# Side-chain swaps in a minibinder against a Streptosporangiaceae phage protein

The starting design is a 72-residue helical minibinder that lays its third and fourth helices against the strands of a phage protein from Streptosporangiaceae.

Target, possibly one domain of the protein: MFTNFKIDQAATFRGVAFLSSSPKTAFGSTQQETTKDGTPKWTVEVIGSTVDQFGKPANEVVKIGIASHTDPGKGLTMYTPIELSQFEIGVMEKTRKNPTTGEEKIIGVQVWFRAEAVRPIAAAPPKAA

Starting binder: QESSFRRLARLLLRLAERYKDSKSFREFADYAARAEGVPGGSSVSLLIFALAAAARMMSAEDFREMLRELAQ

A model of the two together, with the target as the first chain:
């Protein structure tokens, strides 16, 4: 079973910045993956500023899948503040069927992040001195 | 708005009575509740860990119900 839900970027991170964008490839392949409709897939890496469970500052690198006919990172530089549109998490169940009873058990999950697009946020305010 | 980790933590706490006999579930739900109370949000790594842990501790029916509520 597969389930998606939206992630509120502002509620999750104190800030998000662009790191890189590259064609998405399967392990051991140089062929760019596509959606069923033929749209190229990209892996966009971002760094998110968060707070851990102890209240301490933390930074997390998050890999985000974006389907786009053009490179979603084109024109962006490393550490540019960004906004992700339609930021979501996908959860796919990994199940095992009991051969005797036919009952399914969830033995794990696979999680990935997706967004529709990336765009830069307006320049930071001037330095206060 | 509310982070997905905070929504997950509240859902786990609502299920705590159903899983009161599972020490592992109760300890995890308590952990999630404390982490949810931290100002400034929650980490994506914690959300991933929490989903994986919940999947292993819960019935498939309850886990799928929880995911449907998160998707609303």
């Amino acid at each position: 079973m597969f389930t998606n839900f939206k992630i509120d970027q502002a509620a999750t991170f104190r800030g998000v910045a662009f790191l890189s964008s590259s064609p998405k490839t399967a392990f051991g392949s140089t062929q760019q993956e596509t959606t069923k409709d033929g749209t190229p897939k990209w892996t966009v890496e971002v760094i998110g500023s968060t707070v851990d469970q102890f209240g301490k500052p933390a930074n997390e690198v998050v890999k985000i899948g974006i389907a786009s006919h053009t490179d979603p990172g084109k024109g962006l530089t490393m550490y540019t503040p960004i906004e992700l549109s339609q930021f979501e998490i996908g959860v796919m169940e990994k199940t095992r069927k009991n051969p005797t009873t036919g009952e399914e058990k969830i033995i794990g999950v696979q999680v990935w992040f997706r967004a529709e697009a990336v765009r830069p946020i307006a320049a930071a305010p001037p330095k206060a001195a | 708005q509310e982070s997905s980790f905070r929504r997950l933590a509240r859902l786990l706490l609502r299920l705590a009575e159903r899983y009161k006999d599972s020490k592992s579930f109760r300890e995890f739900a308590d952990y999630a509740a404390r982490a949810e109370g931290v100002p400034g949000g929650s980490s994506v790594s914690l959300l991933i860990f929490a989903l994986a842990a919940a999947a292993r501790m819960m019935s498939a029916e309850d886990f799928r119900e929880m995911l449907r509520e998160l998707a609303q």

On helix 3, binder Val44, Leu47 and Ile48 meet a nonpolar patch formed by target Phe13, Ile89, Val111 and Phe113, while binder Ser43, Val44 and Ser45 hydrogen bond to target Glu60. Helix 4 covers target Phe5, Ile106 and Val109, and its Arg64 forms salt bridges with target Glu93 and Glu104. The binder's N-terminus runs alongside target Phe5, Lys6, Asp8 and Ala11.

All structures and binding outcomes here come from prediction, and none has been measured.

## Glu2→Val + Val44→Asn + Ala55→Met

This variant is strongly disfavored by the calculation, and no reliable pose emerges. Binder Val44 sits against target Phe13 and Phe113, where a polar amide would be poorly compensated for shedding its water. That is a plausible cause, though the swaps at the lightly engaged binder Glu2 and Ala55 may contribute.

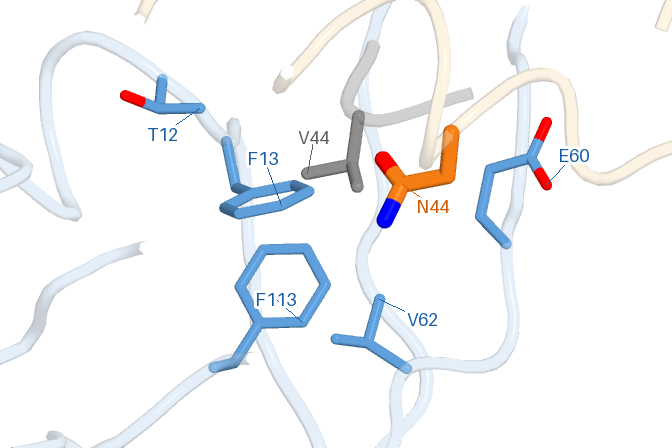
Val44→Asn near target Phe13, Glu60 and Phe113, with the old side chain in gray, the new one in orange and target residues in blue. Only one of the repeated predictions is pictured each time, with dashes for its possible hydrogen bonds; the description keeps to bonds found in a majority of the models.

## Tyr31→Glu + Ser45→Thr

The pair ranks far lower than the starting design and cannot be placed with confidence. Binder Tyr31 only grazes target Gln53, while Ser45 bonds to target Glu60 through its backbone. Threonine's branch might disturb that geometry, or losing the tyrosine ring might unsettle the binder.

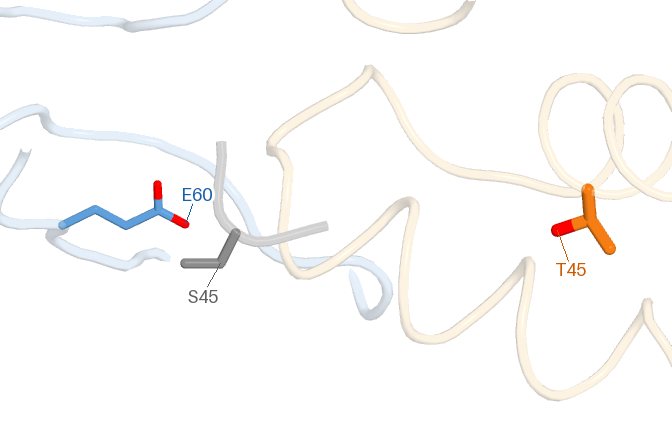
Ser45→Thr beside target Glu60, with the variant laid onto the earlier pose.

## Ser43→Ala + Leu51→Asp + Ala52→Ile

The modelled interface deteriorates sharply, leaving the pose uncertain. Alanine lacks the hydroxyl that binder Ser43 offers target Glu60, and Asp51 brings a charge to a position facing target Phe5, Ile89 and Val91. Ile52 adds bulk near target Val109, so any of these swaps could be costly.

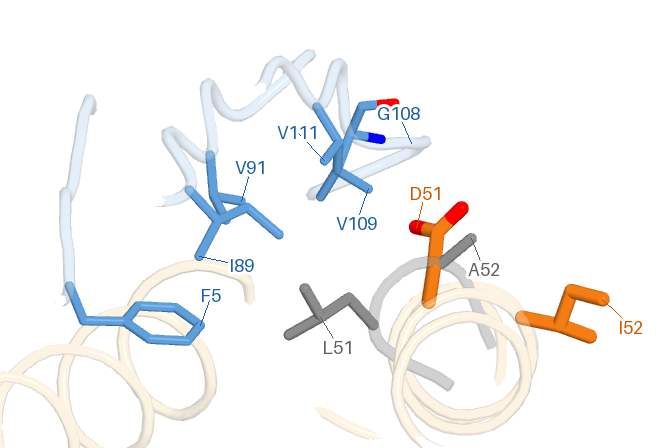
Leu51→Asp and Ala52→Ile near target Ile89, Val91, Val109 and Val111, superposed on the earlier pose.

## Ala71→Leu

This swap alone yields what is expected to be a much weaker binder, with no dependable placement. Binder Ala71 lightly brushes target Thr3, Asn4 and Phe5. Leucine may be too large for that space, although such slight contacts do not establish the cause.

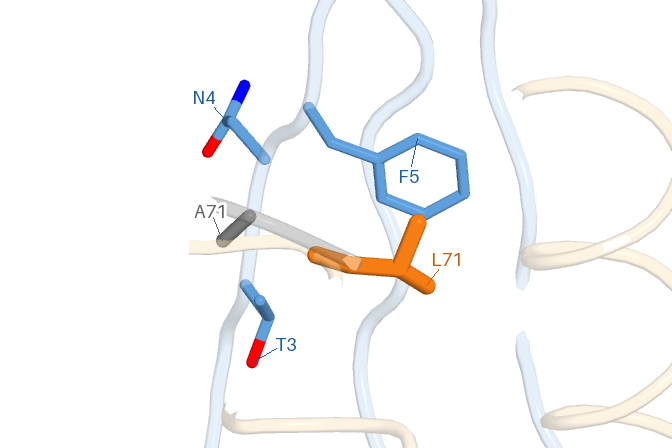
Ala71→Leu by target Thr3, Asn4 and Phe5, shown on the earlier pose.

## Ser43→Lys + Val44→Ala

Together these are computed to be highly unfavorable, and the docking becomes unreliable. Lysine could in principle pair with target Glu60, but a long, flexible chain is an unlikely substitute for binder Ser43's short hydrogen bond. Ala44 also offers less surface to target Phe13 and Phe113.

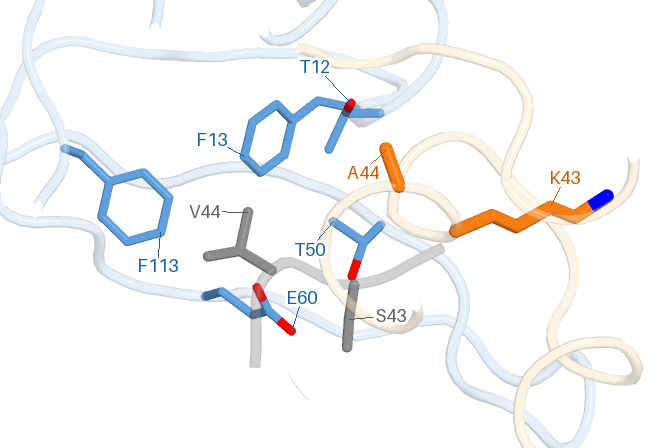
Val44→Ala and Ser43→Lys near target Phe13, Glu60 and Phe113, overlaid on the earlier pose.

## Ser4→Ala + Phe63→Ile + Leu70→Met

The variant ranks far lower, without a trustworthy pose. Binder Ser4 hydrogen bonds to the backbone of target Lys6, which an alanine side chain cannot do, and binder Phe63 covers target Ile106 and Val109 with a ring broader than isoleucine. Met70 keeps a nonpolar chain at the position facing target Phe5, making it the mildest change chemically.

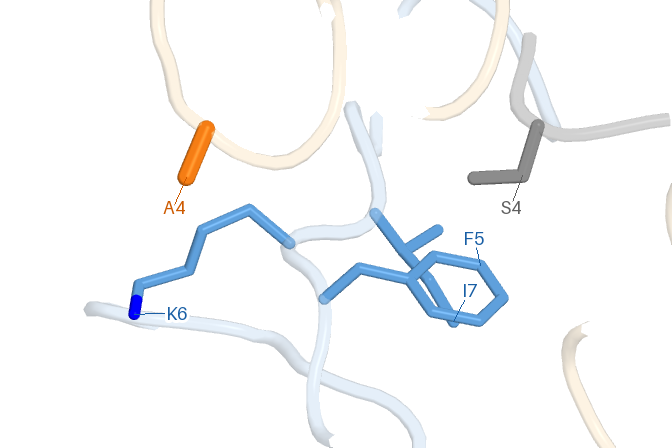
Ser4→Ala beside target Phe5, Lys6 and Ile7, placed on the earlier pose.

## Gly40→Leu

The calculation disfavors this swap heavily and finds no convincing arrangement. Binder Gly40 lies in the loop before helix 3, only just reaching target Val51. The loop may need glycine's backbone freedom, or there may be no room for a side chain. The starting design remains the running best.

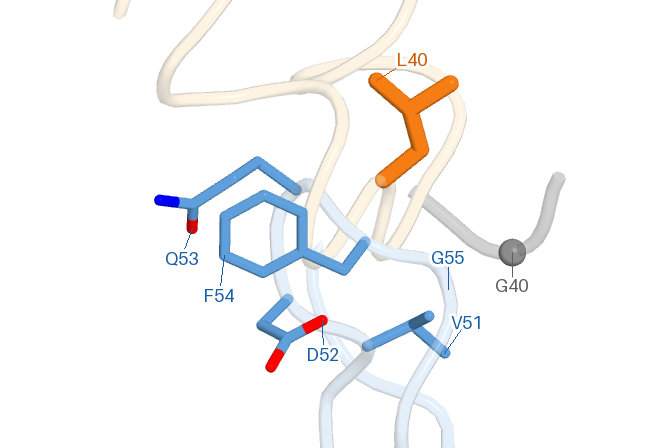
Gly40→Leu near target Val51, Asp52 and Gln53, with the variant set onto the earlier pose.

## Ser4→Asn + Ala16→Arg

This pair is strongly favored by the calculation and becomes the running best. Binder Asn4 does what serine did, resting on target Phe5 and hydrogen bonding to the backbone of target Lys6. Binder position 16 makes no persistent target contact as either alanine or arginine. The contacts therefore leave the gain unexplained, and neither swap can be credited alone.

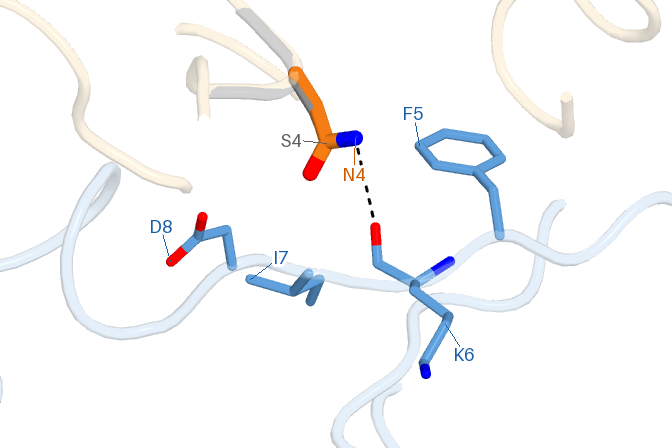
Ser4→Asn alongside target Phe5, Lys6, Ile7 and Asp8.

## Gln1→Val + Ser45→Lys + Ala60→Phe

Against the new running best, the modelled interface deteriorates severely and the pose is in doubt. Binder Ser45 now holds target Glu60 through both side chain and backbone, an arrangement lysine is unlikely to reproduce. Phenylalanine could also be awkward where binder Ala60 meets target Ile106, and Val1 replaces a polar residue lying against target Asp8.

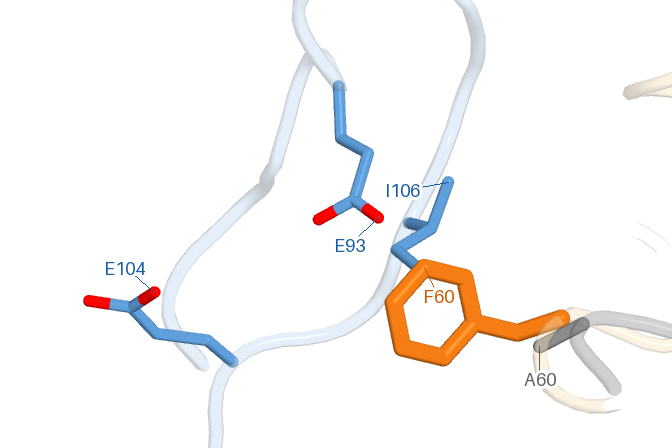
Ala60→Phe near target Glu93, Glu104 and Ile106.

## Gln1→Ile + Arg64→Gln

A much weaker binder is predicted, with no secure pose. Binder Arg64 lies against target Met1 and bridges to target Glu93 and Glu104, and glutamine has neither its charge nor its reach. That loss seems the likelier cause, but Ile1 also removes binder Gln1's polar group beside target Asp8.

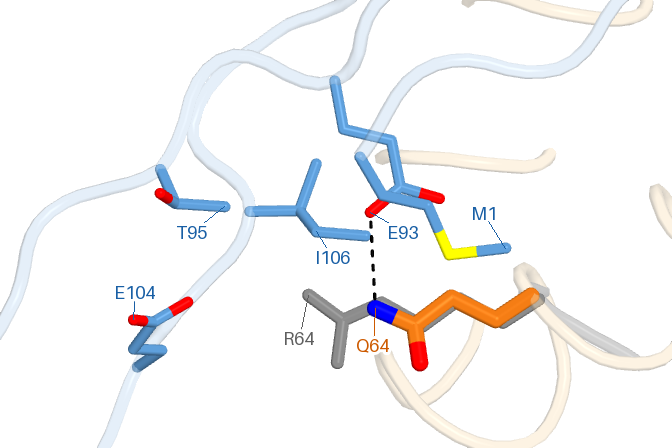
Arg64→Gln among target Met1, Glu93, Glu104 and Ile106.

## Ser42→Phe + Leu46→Tyr + Leu70→Phe

The variant ranks lower than the running best. Binder Phe42 only skims the target around Ala11 and Thr12, as serine did, and Tyr46 gives up leucine's contact with target Gln53. Phe70 stays on target Phe5.

Elsewhere, binder Asn4 shifts to target Ile7, losing its contact with target Phe5 and its bond to the target Lys6 backbone. Binder Leu67 picks up target Val91 and binder Ala71 picks up target Phe5, but these gains apparently fall short of the losses.

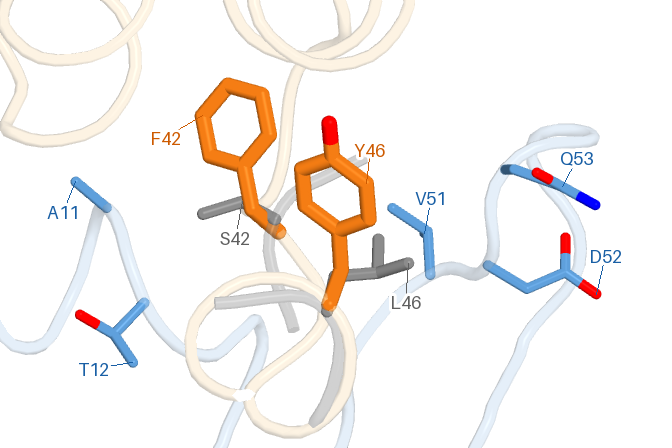
Ser42→Phe and Leu46→Tyr near target Ala11, Thr12, Val51 and Gln53.

## Val44→Leu

The modelled interface improves, and this swap is carried forward. Binder Leu44 keeps valine's contacts with target Phe13 and Phe113 and its backbone bond to target Glu60, while extending to target Thr12 and Val62. With only one change made, the gain belongs to leucine, probably because it fills the nonpolar pocket more completely. That fits the poor showing of the variants carrying asparagine or alanine here.

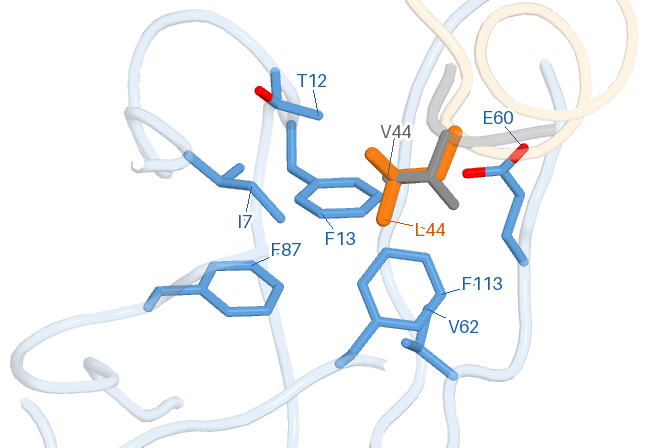
Val44→Leu among target Thr12, Phe13, Val62 and Phe113.

## Ala60→Lys

The ranking is essentially unchanged, and the swap is not kept. Binder Lys60 rests on target Ile106 as alanine did, while binder Arg64 loses its salt bridge to target Glu104. Position 60 thus tolerates a long, flexible side chain, and that particular bridge seems dispensable in this setting.

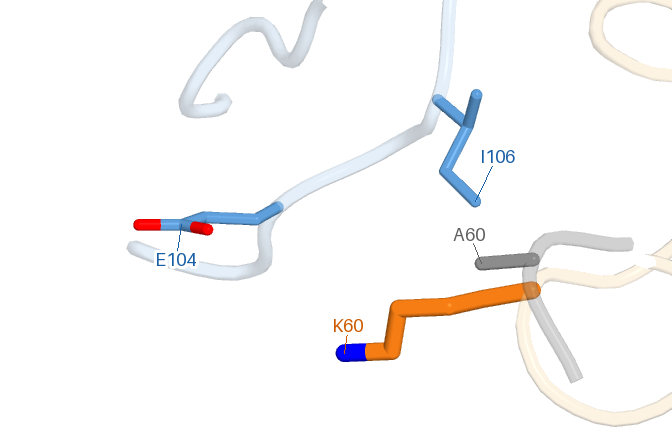
Ala60→Lys beside target Glu104 and Ile106.

## Leu70→Met

The calculation is indifferent to this swap, so the running best stands. Methionine takes over binder Leu70's contact with target Phe5, and binder Leu46 gains one with target Gln53. Either flexible nonpolar chain seems to serve, which points toward the swaps at binder Ser4 or Phe63 as the trouble in the earlier Met70 variant.

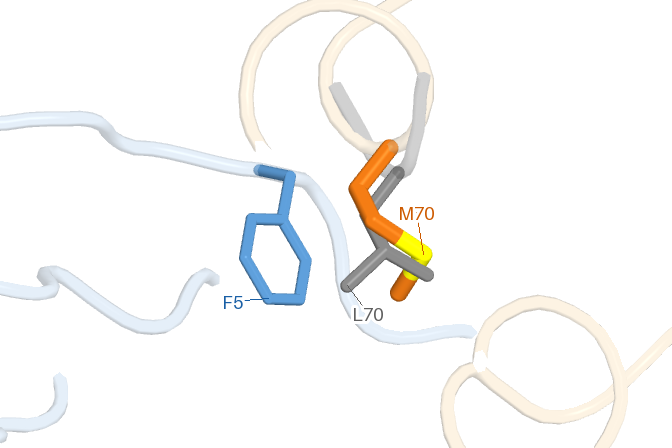
Leu70→Met against target Phe5.

## Glu2→Arg + Ser3→Glu + Leu47→Phe

This combination is computed to be very unfavorable and has no well-defined pose. Binder Ser3 lies against target Ala11, and glutamate there would add bulk and charge, while Arg2 reverses the charge next door. Phe47 places a rigid ring where binder Leu47 lightly touches target Ile89. The effects cannot be separated.

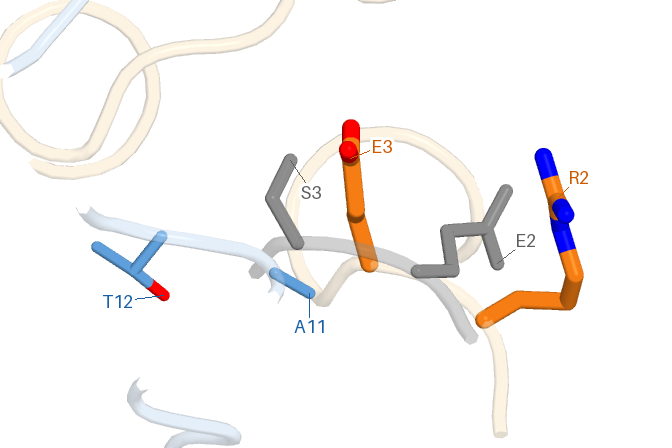
Ser3→Glu and Glu2→Arg near target Ala11 and Thr12.

## Tyr31→Glu + Leu44→Ala + Leu51→Ile

The result is expected to be a weaker binder. Binder Ala44 retains target Phe13, Phe113 and Glu60 but no longer reaches target Thr12 or Val62, consistent with an underfilled pocket. Glu31 loses the hydrogen bond and packing that binder Tyr31 now makes with target Gln53, and binder Val38 lets go of that residue too.

Binder Ile51 settles onto target Val111, while binder Leu47, Ala55 and Leu67 gain target Ile89, Val109 and Val91, respectively. This extra packing does not appear to compensate.

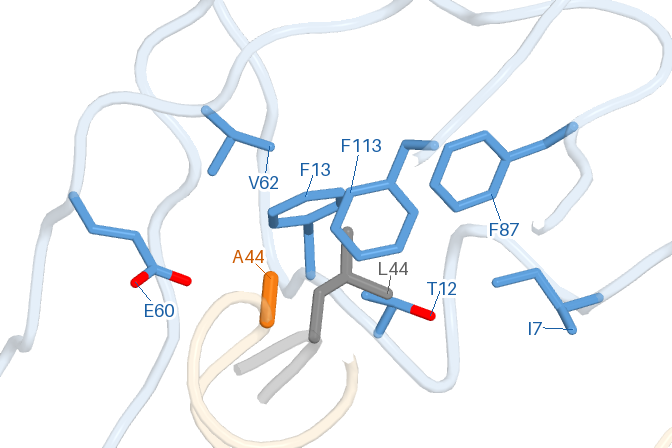
Leu44→Ala among target Thr12, Phe13, Val62 and Phe113.

## Glu2→Met + Ile48→Asn + Arg64→Lys

The variant drops far down the ranking, and its placement is unresolved. Asn48 puts a polar group where binder Ile48 covers target Val111 and Phe113. Lys64 preserves the charge but lacks arginine's broad guanidinium for pairing with target Glu93 and Glu104. Either could matter, and the swap at the peripheral binder Glu2 cannot be excluded.

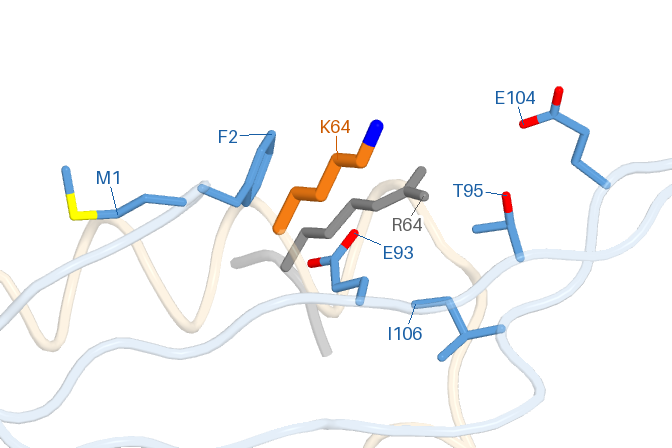
Arg64→Lys near target Met1, Glu93 and Glu104.

## Gly41→Pro + Leu51→Ile + Leu70→Met

This variant ranks higher and becomes the running best. Where binder Gly41 merely skirted target Val51 and Asp52, proline nestles against target Thr12, Phe13, Arg14, Thr50 and Val51. Its neighbor Ser42 gains a backbone-to-backbone hydrogen bond with target Ala11. Binder Ile51 and Leu67 now engage target Val91, and Met70 stays on target Phe5.

Proline plausibly both fills a hollow and stiffens the loop. Met70 was neutral alone, but Pro41 and Ile51 are never tested singly, so the credit remains shared.

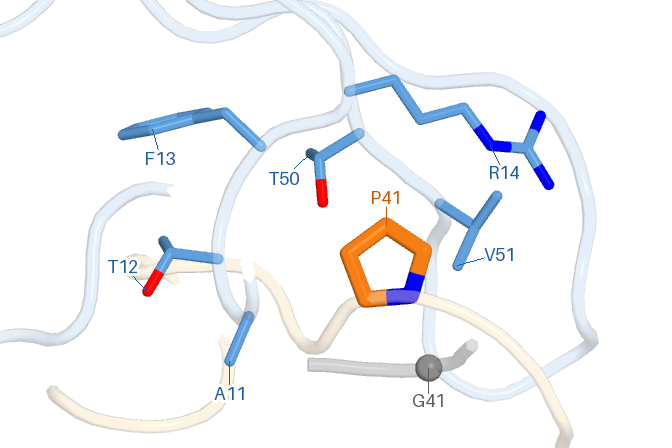
Gly41→Pro among target Ala11, Thr12, Phe13, Arg14, Thr50 and Val51, with the old binder laid onto the new pose.

## The resulting design

The best design overall carries Ser4→Asn + Ala16→Arg + Gly41→Pro + Val44→Leu + Leu51→Ile + Leu70→Met. It ranks far higher than the start, and its interface is modelled with confidence.

Final binder: QESNFRRLARLLLRLRERYKDSKSFREFADYAARAEGVPGPSSLSLLIFAIAAAARMMSAEDFREMLREMAQ

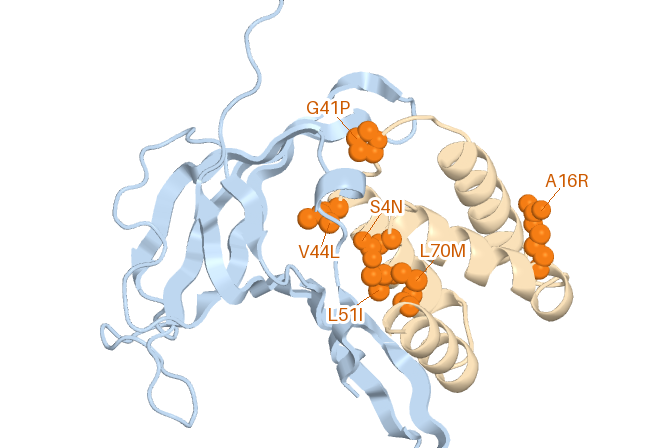
The final complex, with the target in pale blue, the binder in pale orange and side chains that differ from the start as orange spheres.

## What this target wants from a binder

The predictions favor a well-filled nonpolar center. The clearest evidence is at binder position 44, where leucine outranks valine in the pocket lined by target Thr12, Phe13, Val62 and Phe113. Binder Ile48, Ile51, Phe63 and Leu67 extend the nonpolar face across target Val111, Val91, Ile106 and Val109, and either leucine or methionine at position 70 covers target Phe5.

Around that center, the favored designs keep serines at binder positions 43 and 45 for target Glu60, arginine at 64 for target Glu93 and Glu104, and tyrosine at 31 against target Gln53. They also carry Asn4 along the target's backbone, the non-contacting Arg16 and, in the best design, Pro41 against the target's Thr12 to Arg14 stretch. Most of these preferences rest on combined swaps and are correspondingly tentative.

The calculation strongly disfavors leucine in place of binder Gly40 or Ala71, even though both hardly contact the target. On less direct evidence, it also argues against polar or charged side chains at binder positions 44, 48 and 51, and against replacing the serines that hold target Glu60.